Substitutions in a minibinder against peroxynitrite isomerase

The target was peroxynitrite isomerase from Mycobacterium sp.

Target sequence: MTAPQEPEDAAGSIFSTSGDRAVADAAERAKVTASRNIPVFDDLPLPADTANLRKGVDFNDALLALLPLVGVWRGEGEGRGPHGDYRFGQQIVVSHDGGDYLNWEARSWRLTESGEYDRVGLRETGFWRFVSDPADPSESQAIELLLAHSAGYIELFYGHPRNQSSWELVTDALARSKSGMLVGGAKRLYGIVEGGDLAYVEERVDADGGLVPHLSARLARYVG

Starting binder sequence: GITYEIQEKKGYVIVLFFDEDDNIIGIFVFDKNVDDEDLLEEYLEMVRSFFRFQFGEDDDDEDSESARLFRELEPPLLRALRS

Predicted starting complex, target first:
Amino acid sequence: MTAPQEPEDAAGSIFSTSGDRAVADAAERAKVTASRNIPVFDDLPLPADTANLRKGVDFNDALLALLPLVGVWRGEGEGRGPHGDYRFGQQIVVSHDGGDYLNWEARSWRLTESGEYDRVGLRETGFWRFVSDPADPSESQAIELLLAHSAGYIELFYGHPRNQSSWELVTDALARSKSGMLVGGAKRLYGIVEGGDLAYVEERVDADGGLVPHLSARLARYVG
Amino acid sequence: GITYEIQEKKGYVIVLFFDEDDNIIGIFVFDKNVDDEDLLEEYLEMVRSFFRFQFGEDDDDEDSESARLFRELEPPLLRALRS
């Protein structure tokens, strides 16, 4: 008599969505009813997030200075860590639901020296906000970027657009959990560069207190 | 091919580009009411360069698809930028 073929451990399908997951689980709604760890709700009275400006709700006009960031971006970068330089791949999803905030979700993975997948990298997720004074157009523009990092810290950036296609940010505040990674403040420069790619550089304060290069990347718009 | 949409908002001109499946492939946000001819040319060149990258074409080929599409786009874009 063989053991059960597969464990019902949710580790293998935590973020399954859509009709494909529903079909894959066709007969098991209520039956294998171990408590679901992550429910999926598609009936909320809320607009869905979109990274496609031809679909979903209209983009909020208060955020127009950030509009070029909207999209799905994929590419590669280089980092400098305590154990030396490394390469990474990254996807960034920049989406909105019509509110006066812009959703930001970055996922990364480490690459070997030959450029092949190595392992899961760090995540950051949060919101861009944009404050402008309607009575004083363009002179009082400020960006807030609020991030939660999978490495166990939160980070508030403050910044400004440099022009129509680039944005400068500086860490305004950091906080970490007891087990979180200890990091210094950072400077980030994001830009839409020639060809329409999203590029960025980040400098971060290191253990010696110096602001040093930490990350750089170039990501193309992902379609399909 | 590539399709586009020009939107005029208060203070801005937005140019959106889409592929055949309506996926966004490019977004430009420009200041409105531009009366500086060097700035207008800079904005036009940003869009022109985008087309050359999407089609992989030489910018000297005035018979290219990118050149023809840009010529179609340029008049309404200039009207929007100057308005």

All structures and binding outcomes described here were predicted by computer, and none was measured.

The first candidate carried I27W and came out far behind its parent, the starting design, in the prediction. Binder Ile27, on the third strand, had rested against target Leu53, Leu67, Pro68 and Arg221, a largely hydrophobic patch suited to an aliphatic side chain. With tryptophan there, the binder could not be placed reliably on the target, so there were no new contacts to compare. The indole ring was probably too large for the space that isoleucine filled.

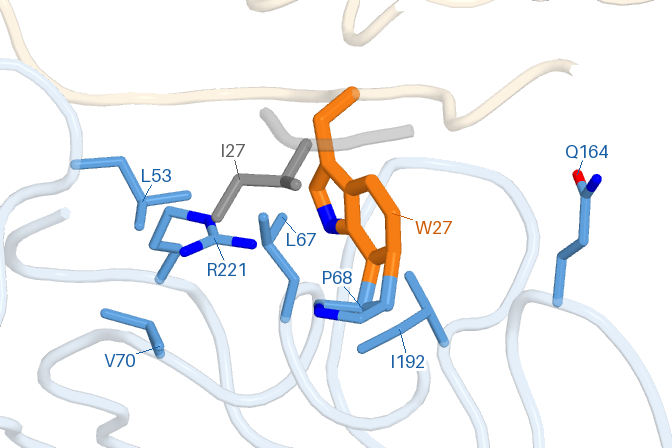
I27W is shown among target Leu53, Leu67, Pro68 and Arg221, with the old side chain in gray, the new one in orange and target residues in blue. These views use one predicted model apiece and draw its polar contacts as dashes; the text goes by what most predictions agree on, which may be fewer bonds.

With I24V, the prediction was about level with the parent. Binder Ile24, also on the third strand, had only grazed target Ala51, Asn52, Leu53, Arg221 and Val223. Valine, shorter by one carbon, settled against Leu53. Exchanging one small branched hydrocarbon for another apparently mattered little here, and the substitution was not kept.

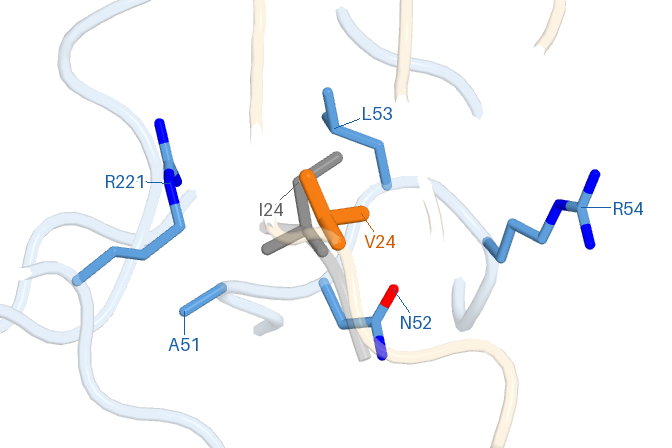
I24V is shown beside target Ala51, Asn52, Leu53 and Arg221.

The pair I24W/I27V fell far behind in the prediction. It put a large ring at binder position 24, where contact had been light, and shortened the side chain at position 27 that lay against target Leu53, Leu67, Pro68 and Arg221. No dependable model of the complex emerged. Crowding at the first site and lost packing at the second were both plausible, but this candidate could not separate them.

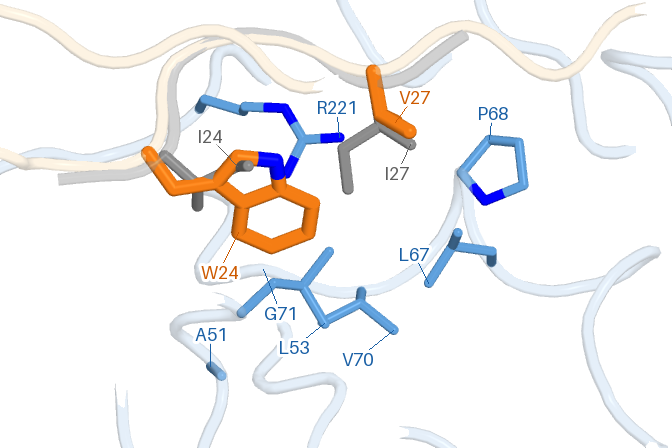
I24W/I27V is laid onto the parent's pose, near target Ala51, Leu53, Leu67, Pro68 and Arg221.

I24W alone also came out far behind the parent, and its position on the target was uncertain. Tryptophan at binder position 24 was therefore enough to cause a large predicted loss, which left the effect of I27V unknown. The light contacts of Ile24 with target Ala51, Asn52, Leu53, Arg221 and Val223 may have marked the walls of a small recess, with no room for a double ring.

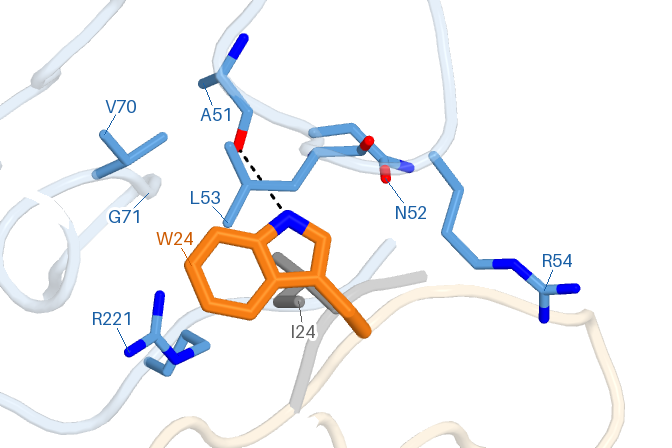
I24W is shown with target Ala51, Asn52, Leu53, Val70 and Arg221.

Next came T3S/V13I, which the prediction put far behind the parent. Binder Thr3, on the first strand, had formed a hydrogen bond with target Arg54, while Val13, on the second, had no consistent contact with the target. The new complex was too uncertain to interpret, and the old contacts did not explain so large a loss, since serine retains a hydroxyl. Serine favors strands less than threonine does, and isoleucine might have disturbed the binder's own packing, but neither substitution was tested alone.

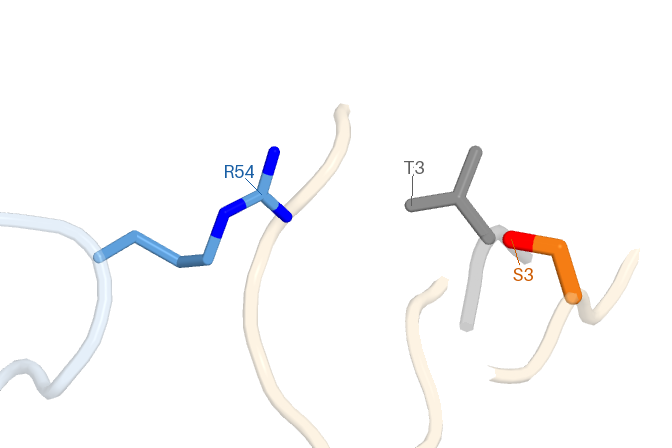
The T3S substitution of T3S/V13I is shown next to target Arg54.

I25V left the prediction essentially unchanged. Binder Ile25, on the third strand, had brushed target Arg221 and Val223, and valine did the same. The carbon that was removed seemed to have contributed little to the interface, and the starting design remained the parent.

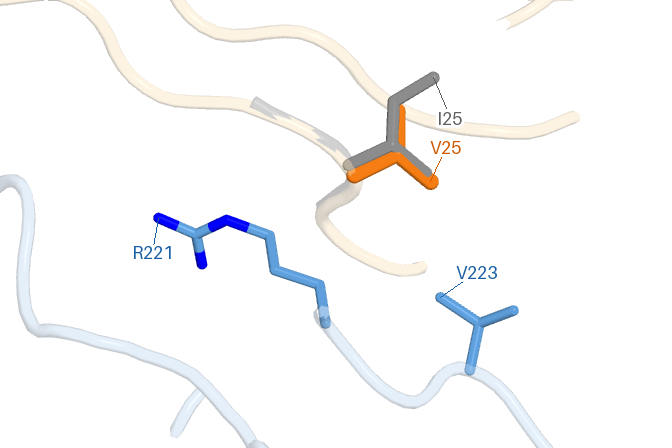
I25V is shown alongside target Arg221 and Val223.

The L16V/F18R candidate finished far behind in the prediction. Both positions lay on the binder's second strand, where Leu16 had leaned on target Leu53 and Phe18 on target Arg54. The variant had no trustworthy placement. Valine may have been too short to reach Leu53, and replacing an aromatic ring with arginine would have brought a positive charge up to the positive Arg54. Either change, or both, could have accounted for the loss.

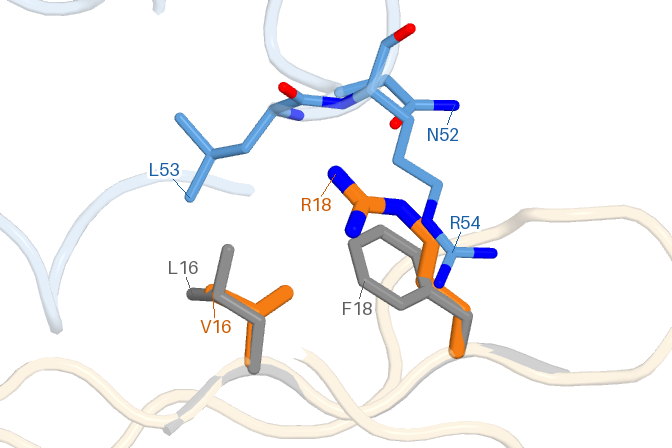
L16V/F18R is superimposed on the parent's pose, beside target Asn52, Leu53 and Arg54.

For T3W/I27M, predicted binding was far behind that of the parent, and the two chains could not be fitted together with confidence. Tryptophan removed the hydroxyl of binder Thr3, which had been hydrogen bonded to target Arg54. Methionine kept position 27 hydrophobic, but offered a longer, more flexible chain to the patch around target Leu53, Leu67 and Pro68. The result was consistent with a preference for the shape of isoleucine, although T3W could equally have been responsible.

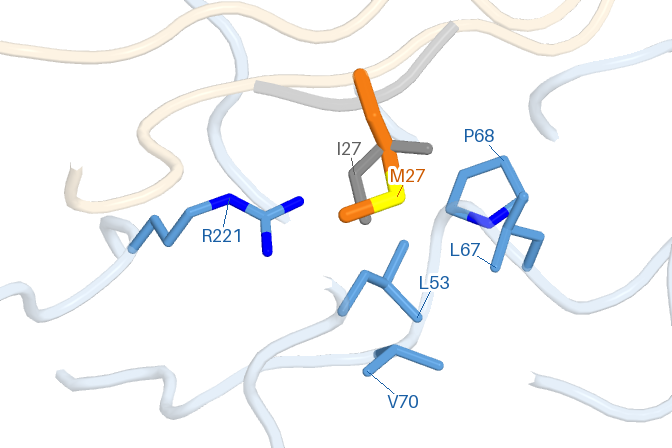
The I27M substitution of T3W/I27M is shown among target Leu53, Leu67, Pro68, Val70 and Arg221.

K9M came out far behind in the prediction. Binder Lys9, on the first strand, had made a salt bridge with target Asp61 and lain against target Leu64. Lysine suits such a site because it carries a positive charge at the end of a hydrocarbon stem. Methionine offers a similar stem without the charge, so loss of the salt bridge was the likeliest cause, though the variant's modelled complex was too uncertain to confirm it.

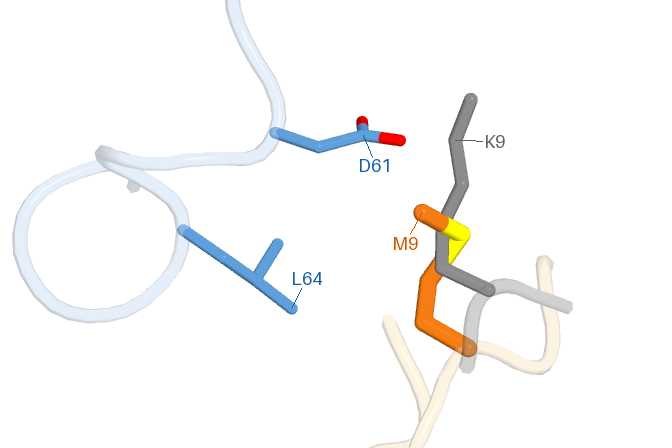
K9M is shown with target Asp61 and Leu64.

I25L moved ahead of the parent in the prediction. The side chain's own contacts did not explain this: binder Ile25 had grazed target Arg221 and Val223, and leucine grazed only Arg221. New packing appeared elsewhere, between binder Phe18 and target Leu53 and between binder Ile24 and target Val70. Leucine branches farther from the backbone than isoleucine or valine, which may have let the third strand and its neighbor seat more closely. This candidate became the parent.

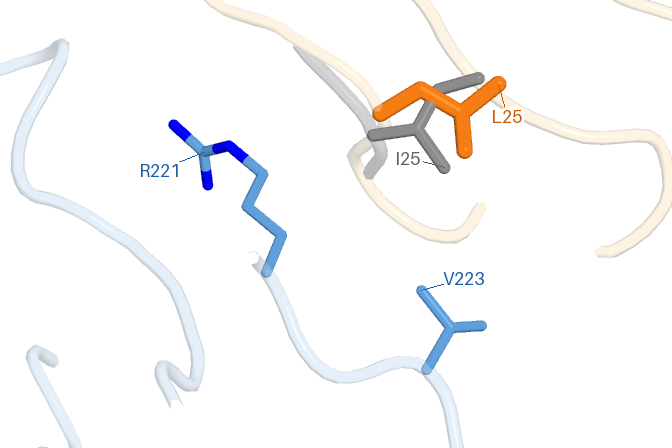
I25L is shown next to target Arg221 and Val223.

On that background, Y12K/I24T came out ahead in the prediction. Binder Tyr12, on the second strand, had rested on target Leu64, which the new lysine hardly reached. Binder Ile24 had been in contact with target Leu53, Val70 and Arg221 in this parent, whereas threonine formed hydrogen bonds with Asn52 and the backbone of Leu53. Threonine is close in size to valine, which had made no difference earlier, so its hydroxyl was a plausible source of the gain. A contribution from Y12K could not be excluded, and both substitutions were carried forward with I25L.

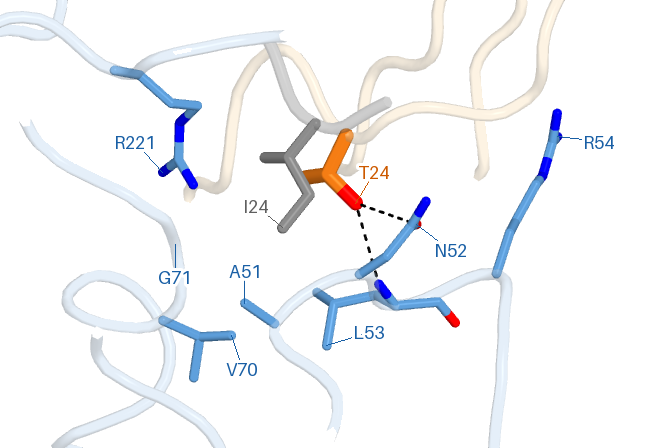
The I24T substitution of Y12K/I24T is shown among target Asn52, Leu53, Val70 and Arg221.

The reversion L25I ran about even with the new parent. Binder Leu25 had by now been lying against target Val223, and isoleucine returned to glancing contact with Arg221 and Val223. The earlier advantage of leucine thus did not show on this background, perhaps because the hydrogen bonds of neighboring Thr24 now helped to position the strand. Leucine was retained.

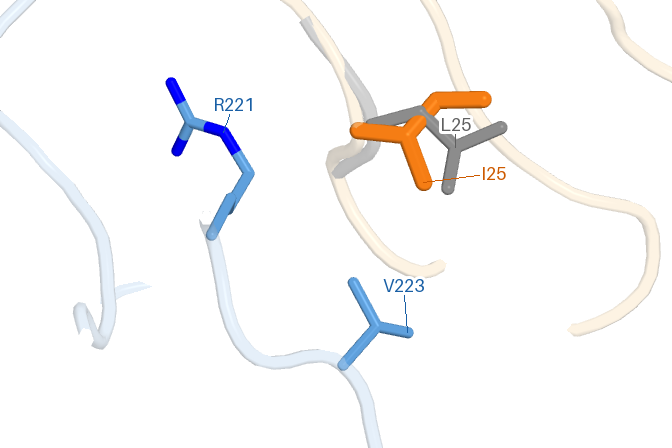
L25I is shown beside target Arg221 and Val223.

E5D/L25V came out neither ahead nor behind in the prediction. Binder Glu5, on the first strand, had formed a salt bridge with target Arg54, while the shorter aspartate held no consistent contact. Valine at position 25 only skimmed target Arg221 and Val223, giving up the closer fit of leucine against Val223. Hydrogen bonds from binder Asp31 and Tyr43 to target Gln164 also disappeared. The contacts did not account for the level outcome, which suggested that these interactions were dispensable in this setting. Neither substitution was kept.

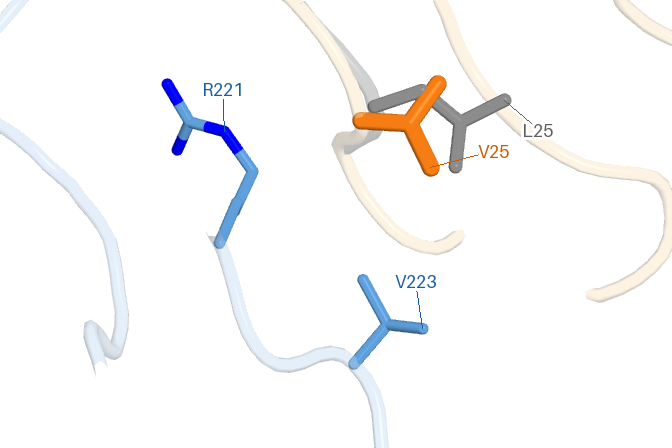
The L25V substitution of E5D/L25V is shown with target Arg221 and Val223.

The prediction placed D22Y/I27Y far behind the parent. Binder Asp22, on the third strand, had made a backbone hydrogen bond to target Asn52 and had met Arg54 through both packing and a salt bridge. Binder Ile27 had sat among target Leu53, Leu67, Pro68, Val70 and Arg221. The variant yielded no reliable arrangement of the complex. An oversized ring at position 27 would agree with the result for I27W, but the lost charge at position 22 may also have mattered.

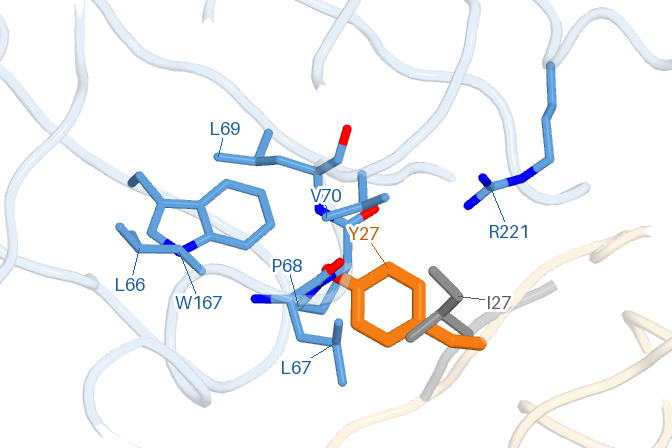
The I27Y substitution of D22Y/I27Y is laid onto the parent's pose, near target Leu67, Pro68, Val70 and Arg221.

With K10A/F53H, the candidate roughly tied with the parent. Binder Lys10, in a loop, had lain against target Asp61 and Leu64, and alanine kept only a faint contact with Leu64. On the binder's first helix, Phe53 had covered target Glu194 and Gly195, while histidine met Gly195 alone. Unless the two effects cancelled, neither original side chain appeared essential, in contrast to the lysine at position 9. The parent was unchanged.

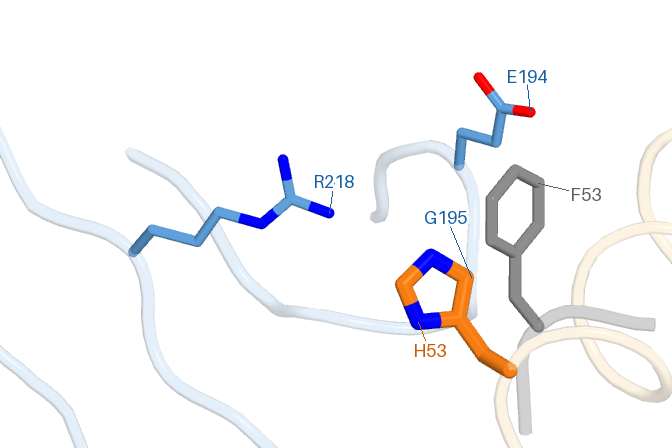
The F53H substitution of K10A/F53H is shown near target Glu194, Gly195 and Arg218.

D22Q/F30Y also finished about level in the prediction. Glutamine at binder position 22 preserved the backbone hydrogen bond to target Asn52 and the packing against Arg54, and replaced the salt bridge with a hydrogen bond. Farther along the third strand, Tyr30 rested on target Gln164, which phenylalanine had only brushed. Binder Ser49 gained a hydrogen bond to the backbone of target Gly195, while binder Thr3 lost its bond to Arg54 and Phe18 its contact with Leu53. Gains and losses may have balanced, and a neutral polar residue seemed acceptable at position 22, at least alongside Tyr30. The pair was not carried forward.

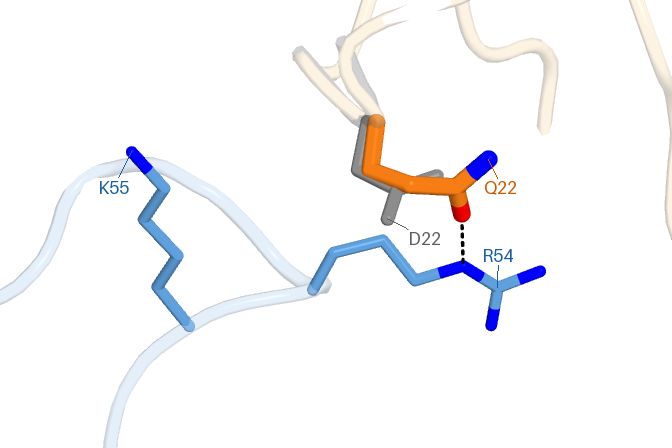
The D22Q substitution of D22Q/F30Y is shown beside target Arg54 and Lys55.

F51L/F53K, both on the first helix, came out ahead of the parent in the prediction. Binder position 51 had no consistent target contact before or after. At position 53, phenylalanine had lain over target Glu194 and Gly195, whereas lysine kept the Gly195 contact and formed a salt bridge with Asp197. Binder Asp31 gained packing against target Gln164, binder Met46 met target Ser165, and binder Ser49 hydrogen bonded to the Gly195 backbone. The contacts of binder Thr3 with Arg54 and Phe18 with Leu53 were lost. A positive charge beside this acidic target loop was a reasonable explanation, and fitted the level result with the mostly neutral histidine, but Leu51 might also have altered how the helix sat. Both substitutions entered the parent.

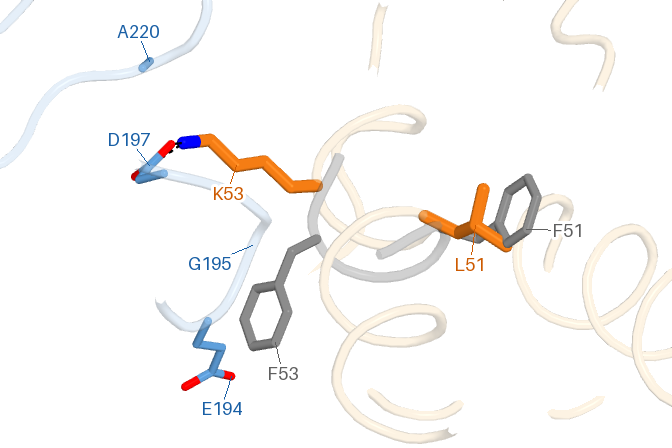
F51L/F53K is shown with target Glu194, Gly195, Asp197 and Ala220.

N23S made no appreciable difference to the prediction. Binder Asn23, on the third strand, had rested against target Val223, and the smaller serine made only slight contact with Asn52 and Val223. That packing appeared to count for little, and asparagine stayed in place.

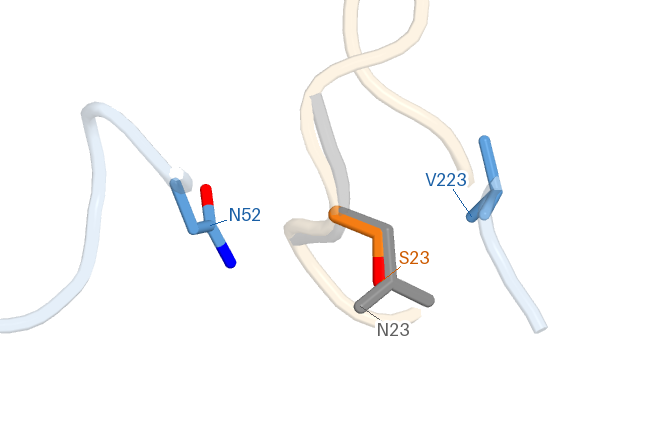
N23S is shown near target Asn52 and Val223.

The best design overall was the F51L/F53K candidate, which carried Y12K/I24T/I25L/F51L/F53K relative to the starting binder and came out far ahead of it in the prediction, with a confidently modelled interface.

Final binder sequence: GITYEIQEKKGKVIVLFFDEDDNTLGIFVFDKNVDDEDLLEEYLEMVRSFLRKQFGEDDDDEDSESARLFRELEPPLLRALRS

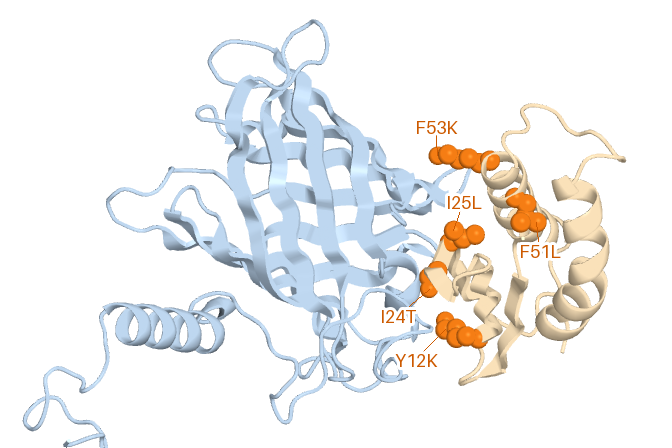
The whole final complex is shown with the target in pale blue, the binder in pale orange and the side chains that differ from the start as orange spheres.

Taken together, the predictions favored compact aliphatic side chains against the target's hydrophobic surface. Binder Ile27 met target Leu53, Leu67, Pro68, Val70 and Arg221, supported by binder Leu16 on Leu53, Val29 on Leu67 and Pro68, and Ile14 on Leu64. Every candidate that replaced Ile27 fell far behind, although only tryptophan was tested alone. Nearby, binder position 24 suited a small residue, with threonine able to hydrogen bond to target Asn52 and the Leu53 backbone. Binder Leu25 lay against target Val223 and made a backbone hydrogen bond to Arg221, though isoleucine and valine were tolerated once Y12K/I24T was present.

Around that surface, the predictions favored complementary charges and hydrogen bonds. Binder Lys9 paired with target Asp61, and binder Lys53, introduced together with Leu51, paired with target Asp197. Target Arg54 was met by the binder's aromatic Phe18 and an acidic or polar residue at position 22, while the contacts of binder Glu5, Lys10 and Asn23 appeared more expendable. The clearest things to avoid were tryptophan at binder position 24 or 27 and an uncharged methionine in place of Lys9. On the weaker evidence of paired substitutions, the predictions also argued against T3S/V13I, and against shortening Leu16 while placing a positive charge opposite target Arg54.